# Designing a minibinder against a Gordonia helix-turn-helix protein

The target was a helix-turn-helix domain protein from Gordonia, possibly represented here by a single domain.

Target sequence: MTPDQTVKLINLLTTKRNEQNLSVNEVARRAGVDTGTVWRIEQGMIAKPRVESLIAIAKVLGIKPMELFTTVGWLTADDLPDIDTYLHTKYADLPKPVVENAQRYIDSLRTPPAQHSRGCHHAGTIADPCPQRTNHCPQCPCAPQEY

The starting design was a helical minibinder of 94 residues.

Starting sequence: SNSAVDSALDYLGEKYGIDVSELKKALIKISESGSSDFDDEEFQKKVKKVIDLLIELAKVDPKLVIYILLIYSEENPKVVLVFYEFIQYLRSNS

Folding the sequences together gives this model.
């Protein structure tokens, strides 16, 4: 592991343990790992922790394999498939139209256009009307039309 | 054992035209192993069989294999070791 990966791992383990109010000893007991080993891993004193120990500790702390593997550098973003395959695989038990709608929403966020429509959009709310109440965009009503 | 995971494997098999039936059986055997000892010889034989099946699928698309392992390992801690071993294989061959 690089020093940066080691710091990220320490922060992940310590944060997850503290969120659950678990002691190092209790994590070690549940993981079946020596308490001194868990402590030394959290202190960054082990440059290459055993894979079995990391898996056991991560399970106790509820750290998912993707988060563990990307933190320690076993996976990179380039190893992962596209968002379409991810959504349809992860949520294969949901109706296809639901997954497709979620994908379309995420795709609209991922491909932010330049700024040609940003200044006229109020997202269907009245709370913050158009700053220039004059006619500068035919499609930007100052009073909402919702159905 | 997990119908959501089985549905995910069926989706991927259908989408990519890949027969996943042997892989599903092998992963189920890993998940249902009574031994919790990673050094157990019968467990290691099951891991090796799964790795061999994954290597064949990886010839089609290694990202697909990573995806299957991500999905399955979230519910099956024993599959996390299979996932790690597969990644070591990929790094050794790149």
């Amino acid at each position: 592991m690089t020093p940066d990966q080691t710091v990220k791992l320490i922060n992940l383990l310590t944060t997850k343990r503290n969120e659950q109010n678990l002691s190092v000893n209790e994590v070690a007991r549940r993981a079946g790992v020596d308490t001194g080993t868990v402590w030394r891993i959290e202190q960054g004193m082990i440059a290459k922790p055993r894979v079995e120990s990391l898996i056991a500790i991560a399970k106790v702390l509820g750290i998912k394999p993707m988060e563990l593997f990307t933190t320690v550098g076993w996976l990179t973003a380039d190893d992962l498939p596209d968002i379409d395959t991810y959504l349809h695989t992860k949520y294969a038990d949901l109706p296809k139209p639901v997954v497709e709608n979620a994908q379309r929403y995420i795709d609209s966020l991922r491909t932010p256009p330049a700024q040609h429509s940003r200044g006229c959009h109020h997202a269907g709310t009245i709370a913050d009307p158009c700053p220039q109440r004059t006619n500068h965009c035919p499609q930007c009503p100052c009073a909402p039309q919702e159905y | 054992s997990n119908s959501a995971v089985d549905s995910a494997l069926d989706y991927l098999g259908e989408k990519y035209g890949i027969d996943v039936s042997e892989l599903k059986k092998a992963l189920i055997k890993i998940s249902e192993s009574g031994s919790s000892d990673f050094d157990d010889e019968e467990f290691q034989k099951k891991v090796k069989k799964v790795i061999d099946l994954l290597i064949e699928l990886a010839k089609v698309d290694p990202k697909l294999v990573i995806y299957i392992l991500l999905i399955y390992s979230e519910e099956n801690p024993k599959v996390v070791l299979v996932f790690y071993e597969f990644i070591q294989y990929l790094r050794s061959n790149s």

All structures and outcomes below were computed, and no affinity was measured.

The binder sat mainly on helices 4 and 5. Helix 5 laid Val80, Phe83, Tyr84 and Ile87 across a hydrophobic patch formed by target Val51, Ile55, Phe69, Trp74 and Leu75. Helix 4 ran from target Asp78 and Asp79, past Tyr86 and Thr89, to Pro65. Helix 1 and a loop added contacts at the edges.

Each mutant was built on the best design so far, the incumbent, and compared with it. Mutations always refer to the binder.

## Helix 5 and the hydrophobic patch

Y84N/I87V changed Tyr84, which lay against target Val51 and Trp74, and Ile87, which met target Phe69, Trp74 and Leu75. The variant showed greatly reduced predicted binding. It could not be placed on the target with confidence. Shrinking both side chains probably left the patch poorly covered, though their effects could not be separated.

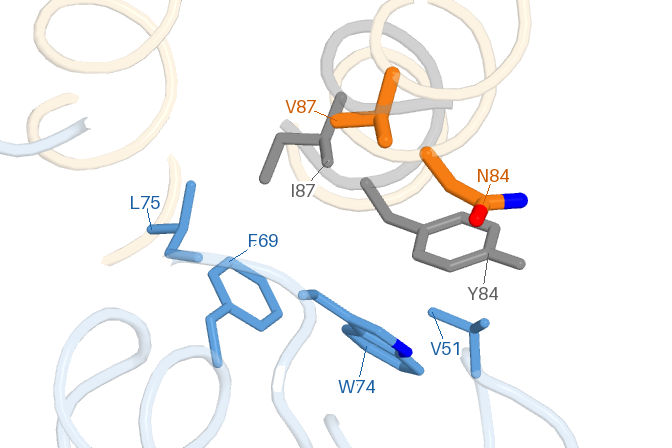
Y84N/I87V near target Val51, Phe69, Trp74 and Leu75, with old side chains in gray, new ones in orange and target residues in blue. Throughout, dashed lines are the polar contacts of just the one model drawn; only those that persist from model to model count as bonds in the text.

L81F/I87L replaced Leu81, which only grazed target Ile55, and again Ile87, over target Phe69, Trp74 and Leu75. Predicted binding under this pair improved, and it became the incumbent. Phe81 reached target Val51, Glu52 and Ile55, while Leu87 kept its predecessor's partners. The ring may have filled unused space, but the pose also shifted, costing Ala8 and Tyr67 some contacts.

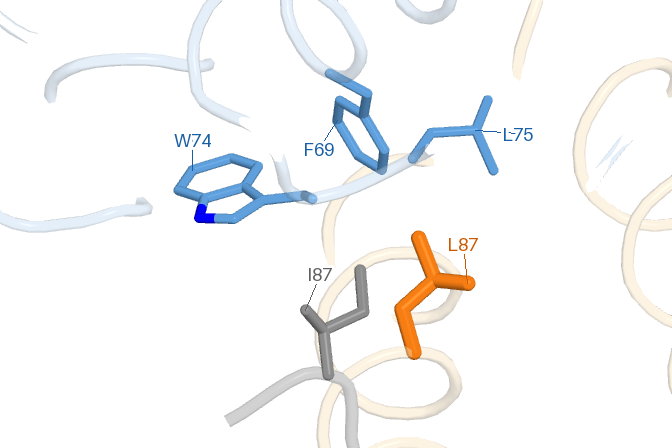
I87L beside target Phe69, Trp74 and Leu75.

F38Y/P77N/F83L altered loop residue Phe38, against target Glu52 and Ile55; Pro77, against target Lys59; and Phe83, against target Phe69 and Leu75. Checked in silico, it looked like an upgrade and was carried forward. Tyr38 kept only target Glu52, Leu83 kept only target Phe69, and Asn77 added target Ile55. Binder Leu70 and Ser73 picked up target Leu75 and Pro65, respectively. The helices may have settled more closely, with no single mutation clearly responsible.

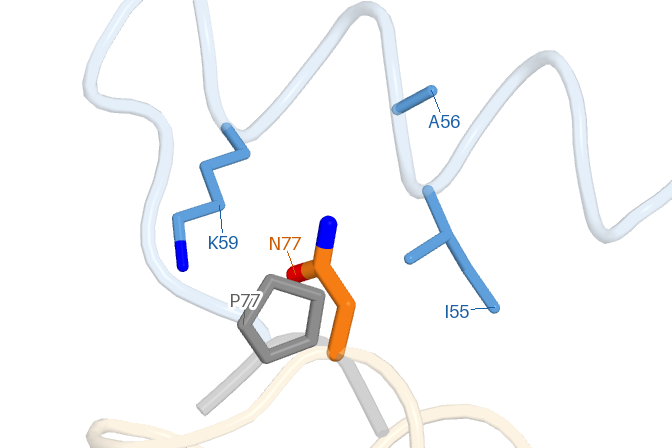
P77N beside target Ile55, Ala56 and Lys59.

## Across helices 1, 4 and 5

Y67M/E74I/V80K came next. In this incumbent's model, Tyr67 lay against target Ile83, Ala102, Tyr105 and Ile106. Glu74 brushed target Lys64, Pro65 and Tyr105, and Val80 rested on target Ile55, Pro65 and Phe69. Applied to the incumbent, the mutations strongly disfavored predicted binding. No reliable pose emerged. Burying lysine among nonpolar residues was a plausible cause, as was losing the tyrosine ring.

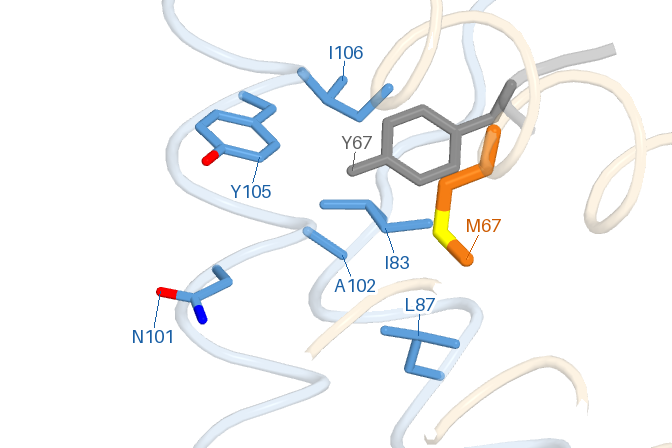
Y67M with target Ile83, Leu87, Asn101, Ala102, Tyr105 and Ile106.

L64M/Y84K changed Leu64, which touched target Tyr91, and Tyr84, which covered target Val51, Phe69 and Trp74. When it was modeled, the complex was greatly destabilized. Met64 added target Tyr86, and Lys84 retained the tyrosine's partners, although binder Arg91 lost its packing on target Trp74. A flexible, charged chain probably made a poor substitute for a ring, even with the same neighbors.

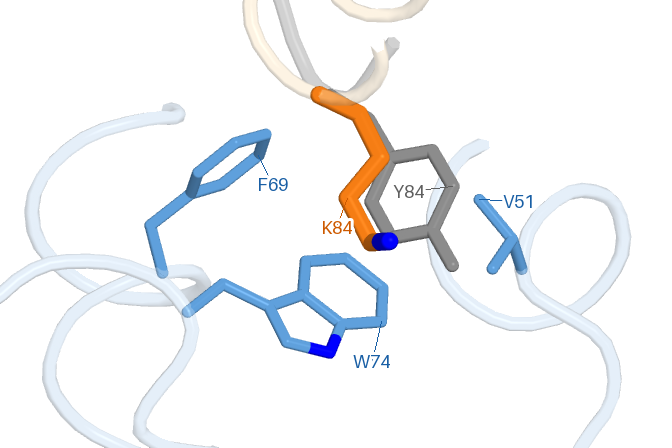
Y84K beside target Val51, Phe69 and Trp74.

A4F/K15Y/L83K replaced Ala4, in faint contact with target Val98; Lys15, salt-bridged to target Asp93; and Leu83, against target Phe69. The variant showed much weaker predicted binding. Its placement was uncertain. A charge facing target Phe69 may have been costly, but the loss of Lys15's salt bridge could also have contributed.

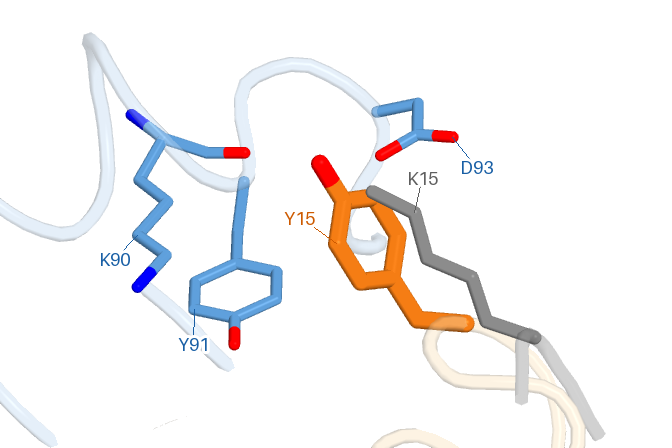
K15Y, with the variant laid onto the earlier design's pose, near target Lys90, Tyr91 and Asp93.

A4D/V80A changed Ala4, just within reach of target Val98, and Val80, on target Ile55, Pro65 and Phe69. Binding under these mutations was predicted to improve, giving a new incumbent. Asp4 only skimmed target Thr89, and Ala80 kept just target Ile55. Binder Glu74 now packed against target Lys64 and Pro65, while Phe81 lost target Ile55 and Arg91 lost its packing on target Trp74. A smaller residue 80 may have let the end of helix 4 approach, though neither mutation was tested alone.

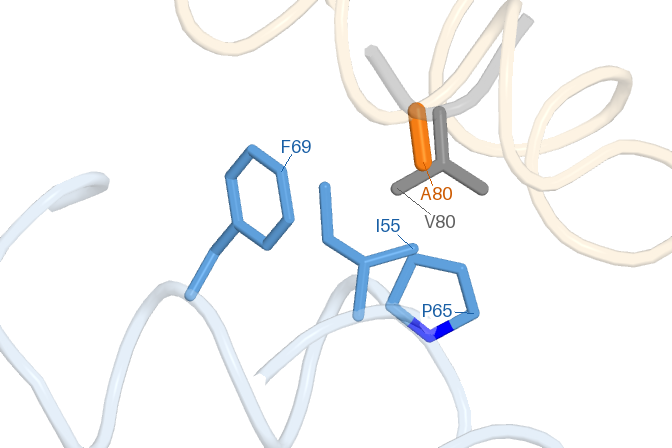
V80A beside target Ile55, Pro65 and Phe69.

## Helix 4 and its neighbors on helix 5

P62R/Y67F changed Pro62, which had no lasting target contact, and Tyr67, now against target Pro81, Tyr86 and Thr89. In silico it looked like a wash, so the incumbent stayed. Arg62 found no steady partner. Phe67 kept the tyrosine's contacts and added target Lys90, suggesting that the hydroxyl was dispensable.

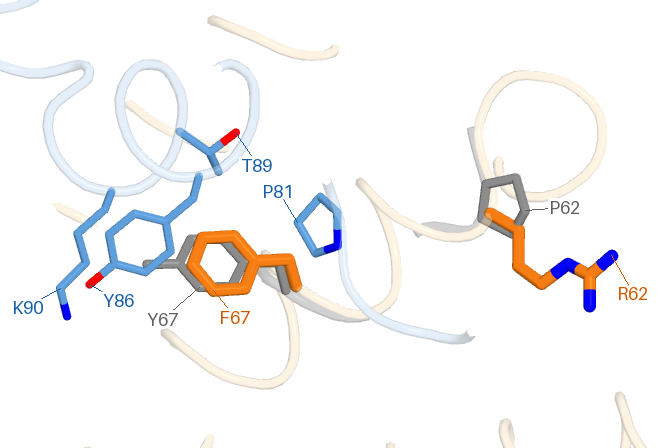
Y67F and P62R, with target Pro81, Tyr86, Thr89 and Lys90.

P62R/S92A replaced Pro62 and Ser92, neither of which consistently touched the target. Applied to the incumbent, it was predicted to be binding-neutral and was not kept. Ala92 remained uninvolved. Arg62 formed salt bridges with target Asp78 and Asp79, but binder Lys63 lost its contacts with those residues. One basic side chain seemed simply to have displaced another.

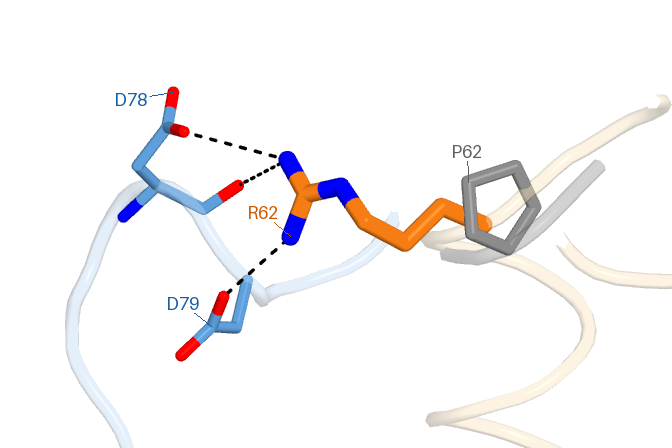
P62R beside target Asp78 and Asp79.

I68R/A80N changed Ile68, lightly touching target Thr89, and Ala80, against target Ile55. When it was modeled, the complex was sharply destabilized. Arg68 made no steady contact, Asn80 met target Ile55 and Pro65, and binder Leu64 and Tyr67 lost target Thr85 and Thr89, respectively. An amide probably suited this nonpolar spot poorly, although arginine may also have disturbed helix 4.

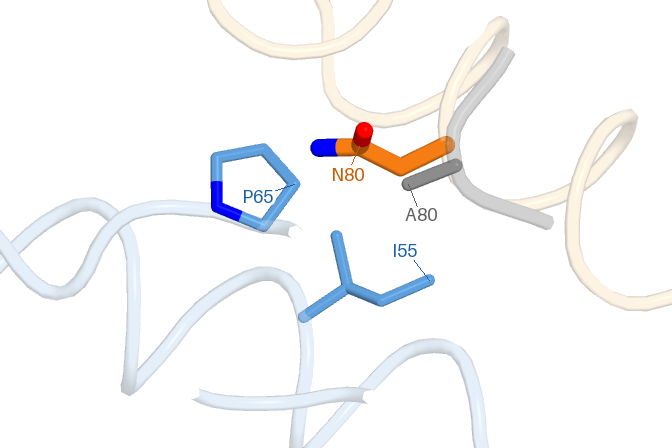
A80N beside target Ile55 and Pro65.

L70F/Y84L replaced Leu70, against target Pro65, Met66 and Leu75, and Tyr84, against target Val51, Phe69 and Trp74. The variant showed a large drop in predicted binding. The modeling gave no dependable arrangement. Phe70 may have crowded its site, but this result, alongside those for asparagine and lysine, suggested that position 84 needed a ring.

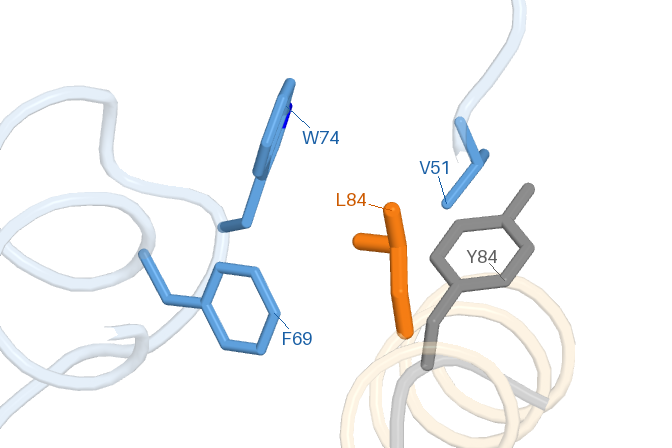
Y84L near target Val51, Phe69 and Trp74.

L64D/Y67F/F81Y changed Leu64, on target Thr85 and Thr89; Tyr67, on target Pro81, Tyr86 and Thr89; and Phe81, on target Val51. Predicted binding was preserved, and the incumbent stood. Asp64 hydrogen-bonded to target Thr85, while both exchanged rings kept their partners and Phe67 also reached target Thr85. Position 64 apparently could trade nonpolar packing for a polar contact.

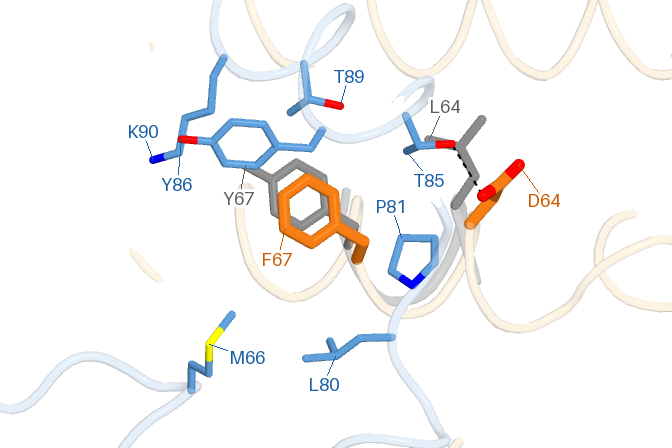
Y67F and L64D with target Met66, Leu80, Pro81, Thr85, Tyr86, Thr89 and Lys90.

## The edges of the interface and position 87

E74W/N76Y replaced Glu74, which packed on target Lys64 and Pro65 and salt-bridged the lysine, and loop residue Asn76, which grazed target Lys59. Checked in silico, it looked like a major downgrade. Trp74 of the binder spread over target Gly62 through Pro65 and Tyr105, while Tyr76 stayed marginal. The pose shifted, and binder Lys63 lost target Asp79 and Leu80. Added bulk may have levered the other end of helix 4 out of place.

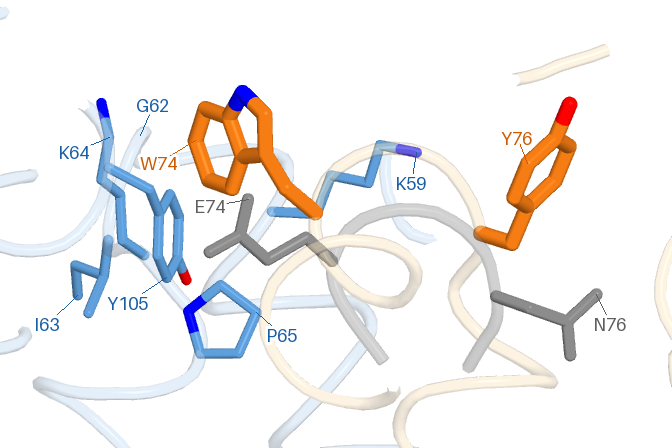
E74W and N76Y with target Lys59, Gly62, Ile63, Lys64, Pro65 and Tyr105.

L64T/L87I changed Leu64, against target Thr85 and Thr89, and Leu87, against target Phe69 and Leu75. On the incumbent it was binding-neutral in the prediction and was set aside. Thr64 kept target Thr85, and Ile87 added target Trp74. The two isomers seemed interchangeable at 87, hinting that Phe81 had mattered more in the earlier L81F/I87L gain.

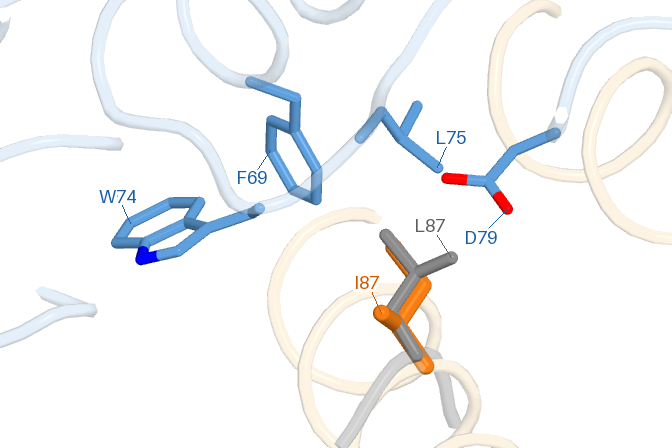
L87I with target Phe69, Trp74, Leu75 and Asp79.

S7K/E74K replaced Ser7, scarcely touching target Ala92, and Glu74, with its packing on target Pro65 and salt bridge to Lys64. When it was modeled, the complex was essentially unaffected, leaving the incumbent in place. Lys74 kept only target Pro65, while Lys7 packed on target Ala92 and salt-bridged Asp93. Either the new bridge offset the lost one or neither contributed much.

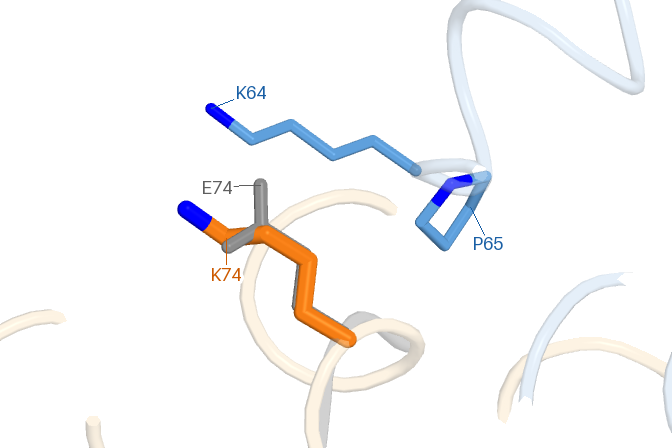
E74K beside target Lys64 and Pro65.

D4I/L87V changed Asp4, in slight contact with target Thr89, and Leu87, on target Phe69 and Leu75. The variant showed about the same predicted binding and was not adopted. Ile4 brushed target Tyr105, and Val87 kept only target Leu75. The pose moved, bringing binder Tyr11 onto target Leu94, and Lys15 and Tyr16 onto target Tyr91, perhaps in compensation. Valine's tolerance here pointed toward Y84N as the main problem in Y84N/I87V.

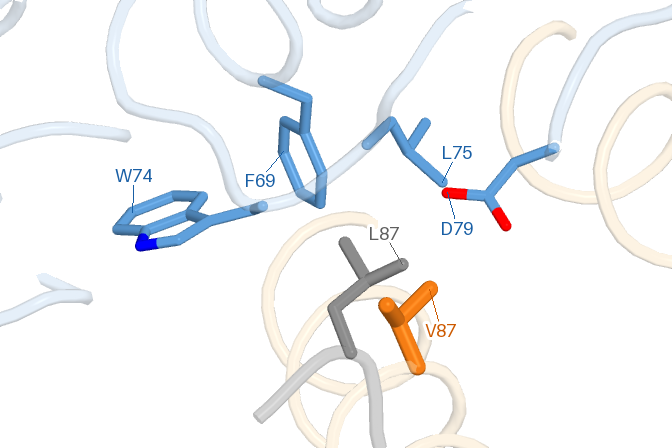
L87V with target Phe69, Trp74, Leu75 and Asp79.

Y67F/E75V/F81Y altered Tyr67, on target Pro81, Tyr86 and Thr89; Glu75, at the fringe of target Lys59; and Phe81, on target Val51. Predicted binding under this set was preserved, and the incumbent remained. Phe67 added target Met66 and Lys90, Val75 stayed peripheral, and Tyr81 kept target Val51. Again, either ring seemed to serve at 67 and 81.

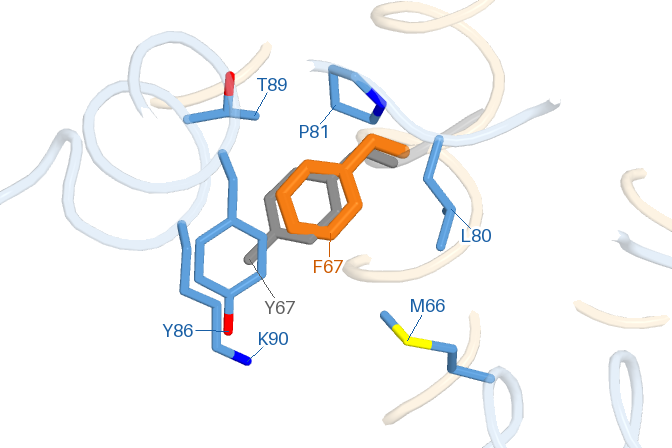
Y67F with target Met66, Leu80, Pro81, Tyr86, Thr89 and Lys90.

## What the target wants

The best design was the A4D/V80A incumbent, which carried A4D/F38Y/P77N/V80A/L81F/F83L/I87L relative to the start. It was predicted to bind far better than the starting design, with a confidently modeled interface.

Final sequence: SNSDVDSALDYLGEKYGIDVSELKKALIKISESGSSDYDDEEFQKKVKKVIDLLIELAKVDPKLVIYILLIYSEENNKVAFVLYEFLQYLRSNS

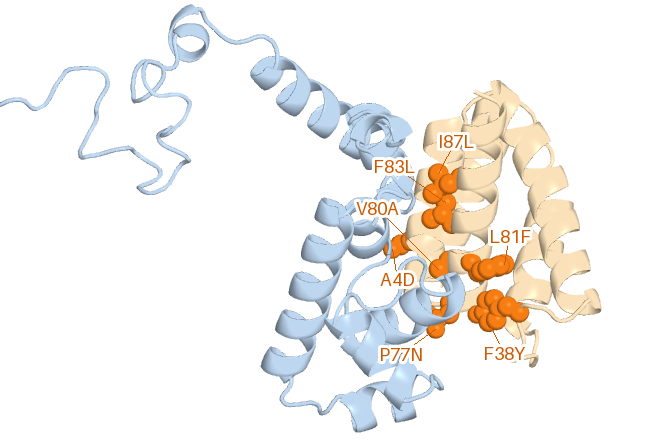
The whole final complex, with the target in pale blue, the binder in pale orange and side chains that differ from the start as orange spheres.

The predictions favored nonpolar coverage of the target's hydrophobic patch by helix 5. Tyr84, over target Val51, Phe69 and Trp74, looked the most important residue to keep: every mutant that replaced it fared far worse, although each carried another mutation. Around it, the models favored a small nonpolar residue at 80, phenylalanine or tyrosine at 81, leucine at 83 and an aliphatic residue at 87.

On helix 4, they supported an aromatic ring at 67 against target Pro81, Tyr86 and Thr89, leucine at 70, and a basic residue near target Asp78 and Asp79, supplied by Lys63. Position 64 accepted polar substitutes, and 74 tolerated charge reversal when paired with S7K.

The changes to avoid, with the caution that all came in combinations, were lysine at 80, 83 or 84, asparagine at 80 or 84, arginine at 68, and large rings at 70 or 74. New salt bridges at the rim brought no net predicted gain, and a broader set of contacts did not by itself make a better design.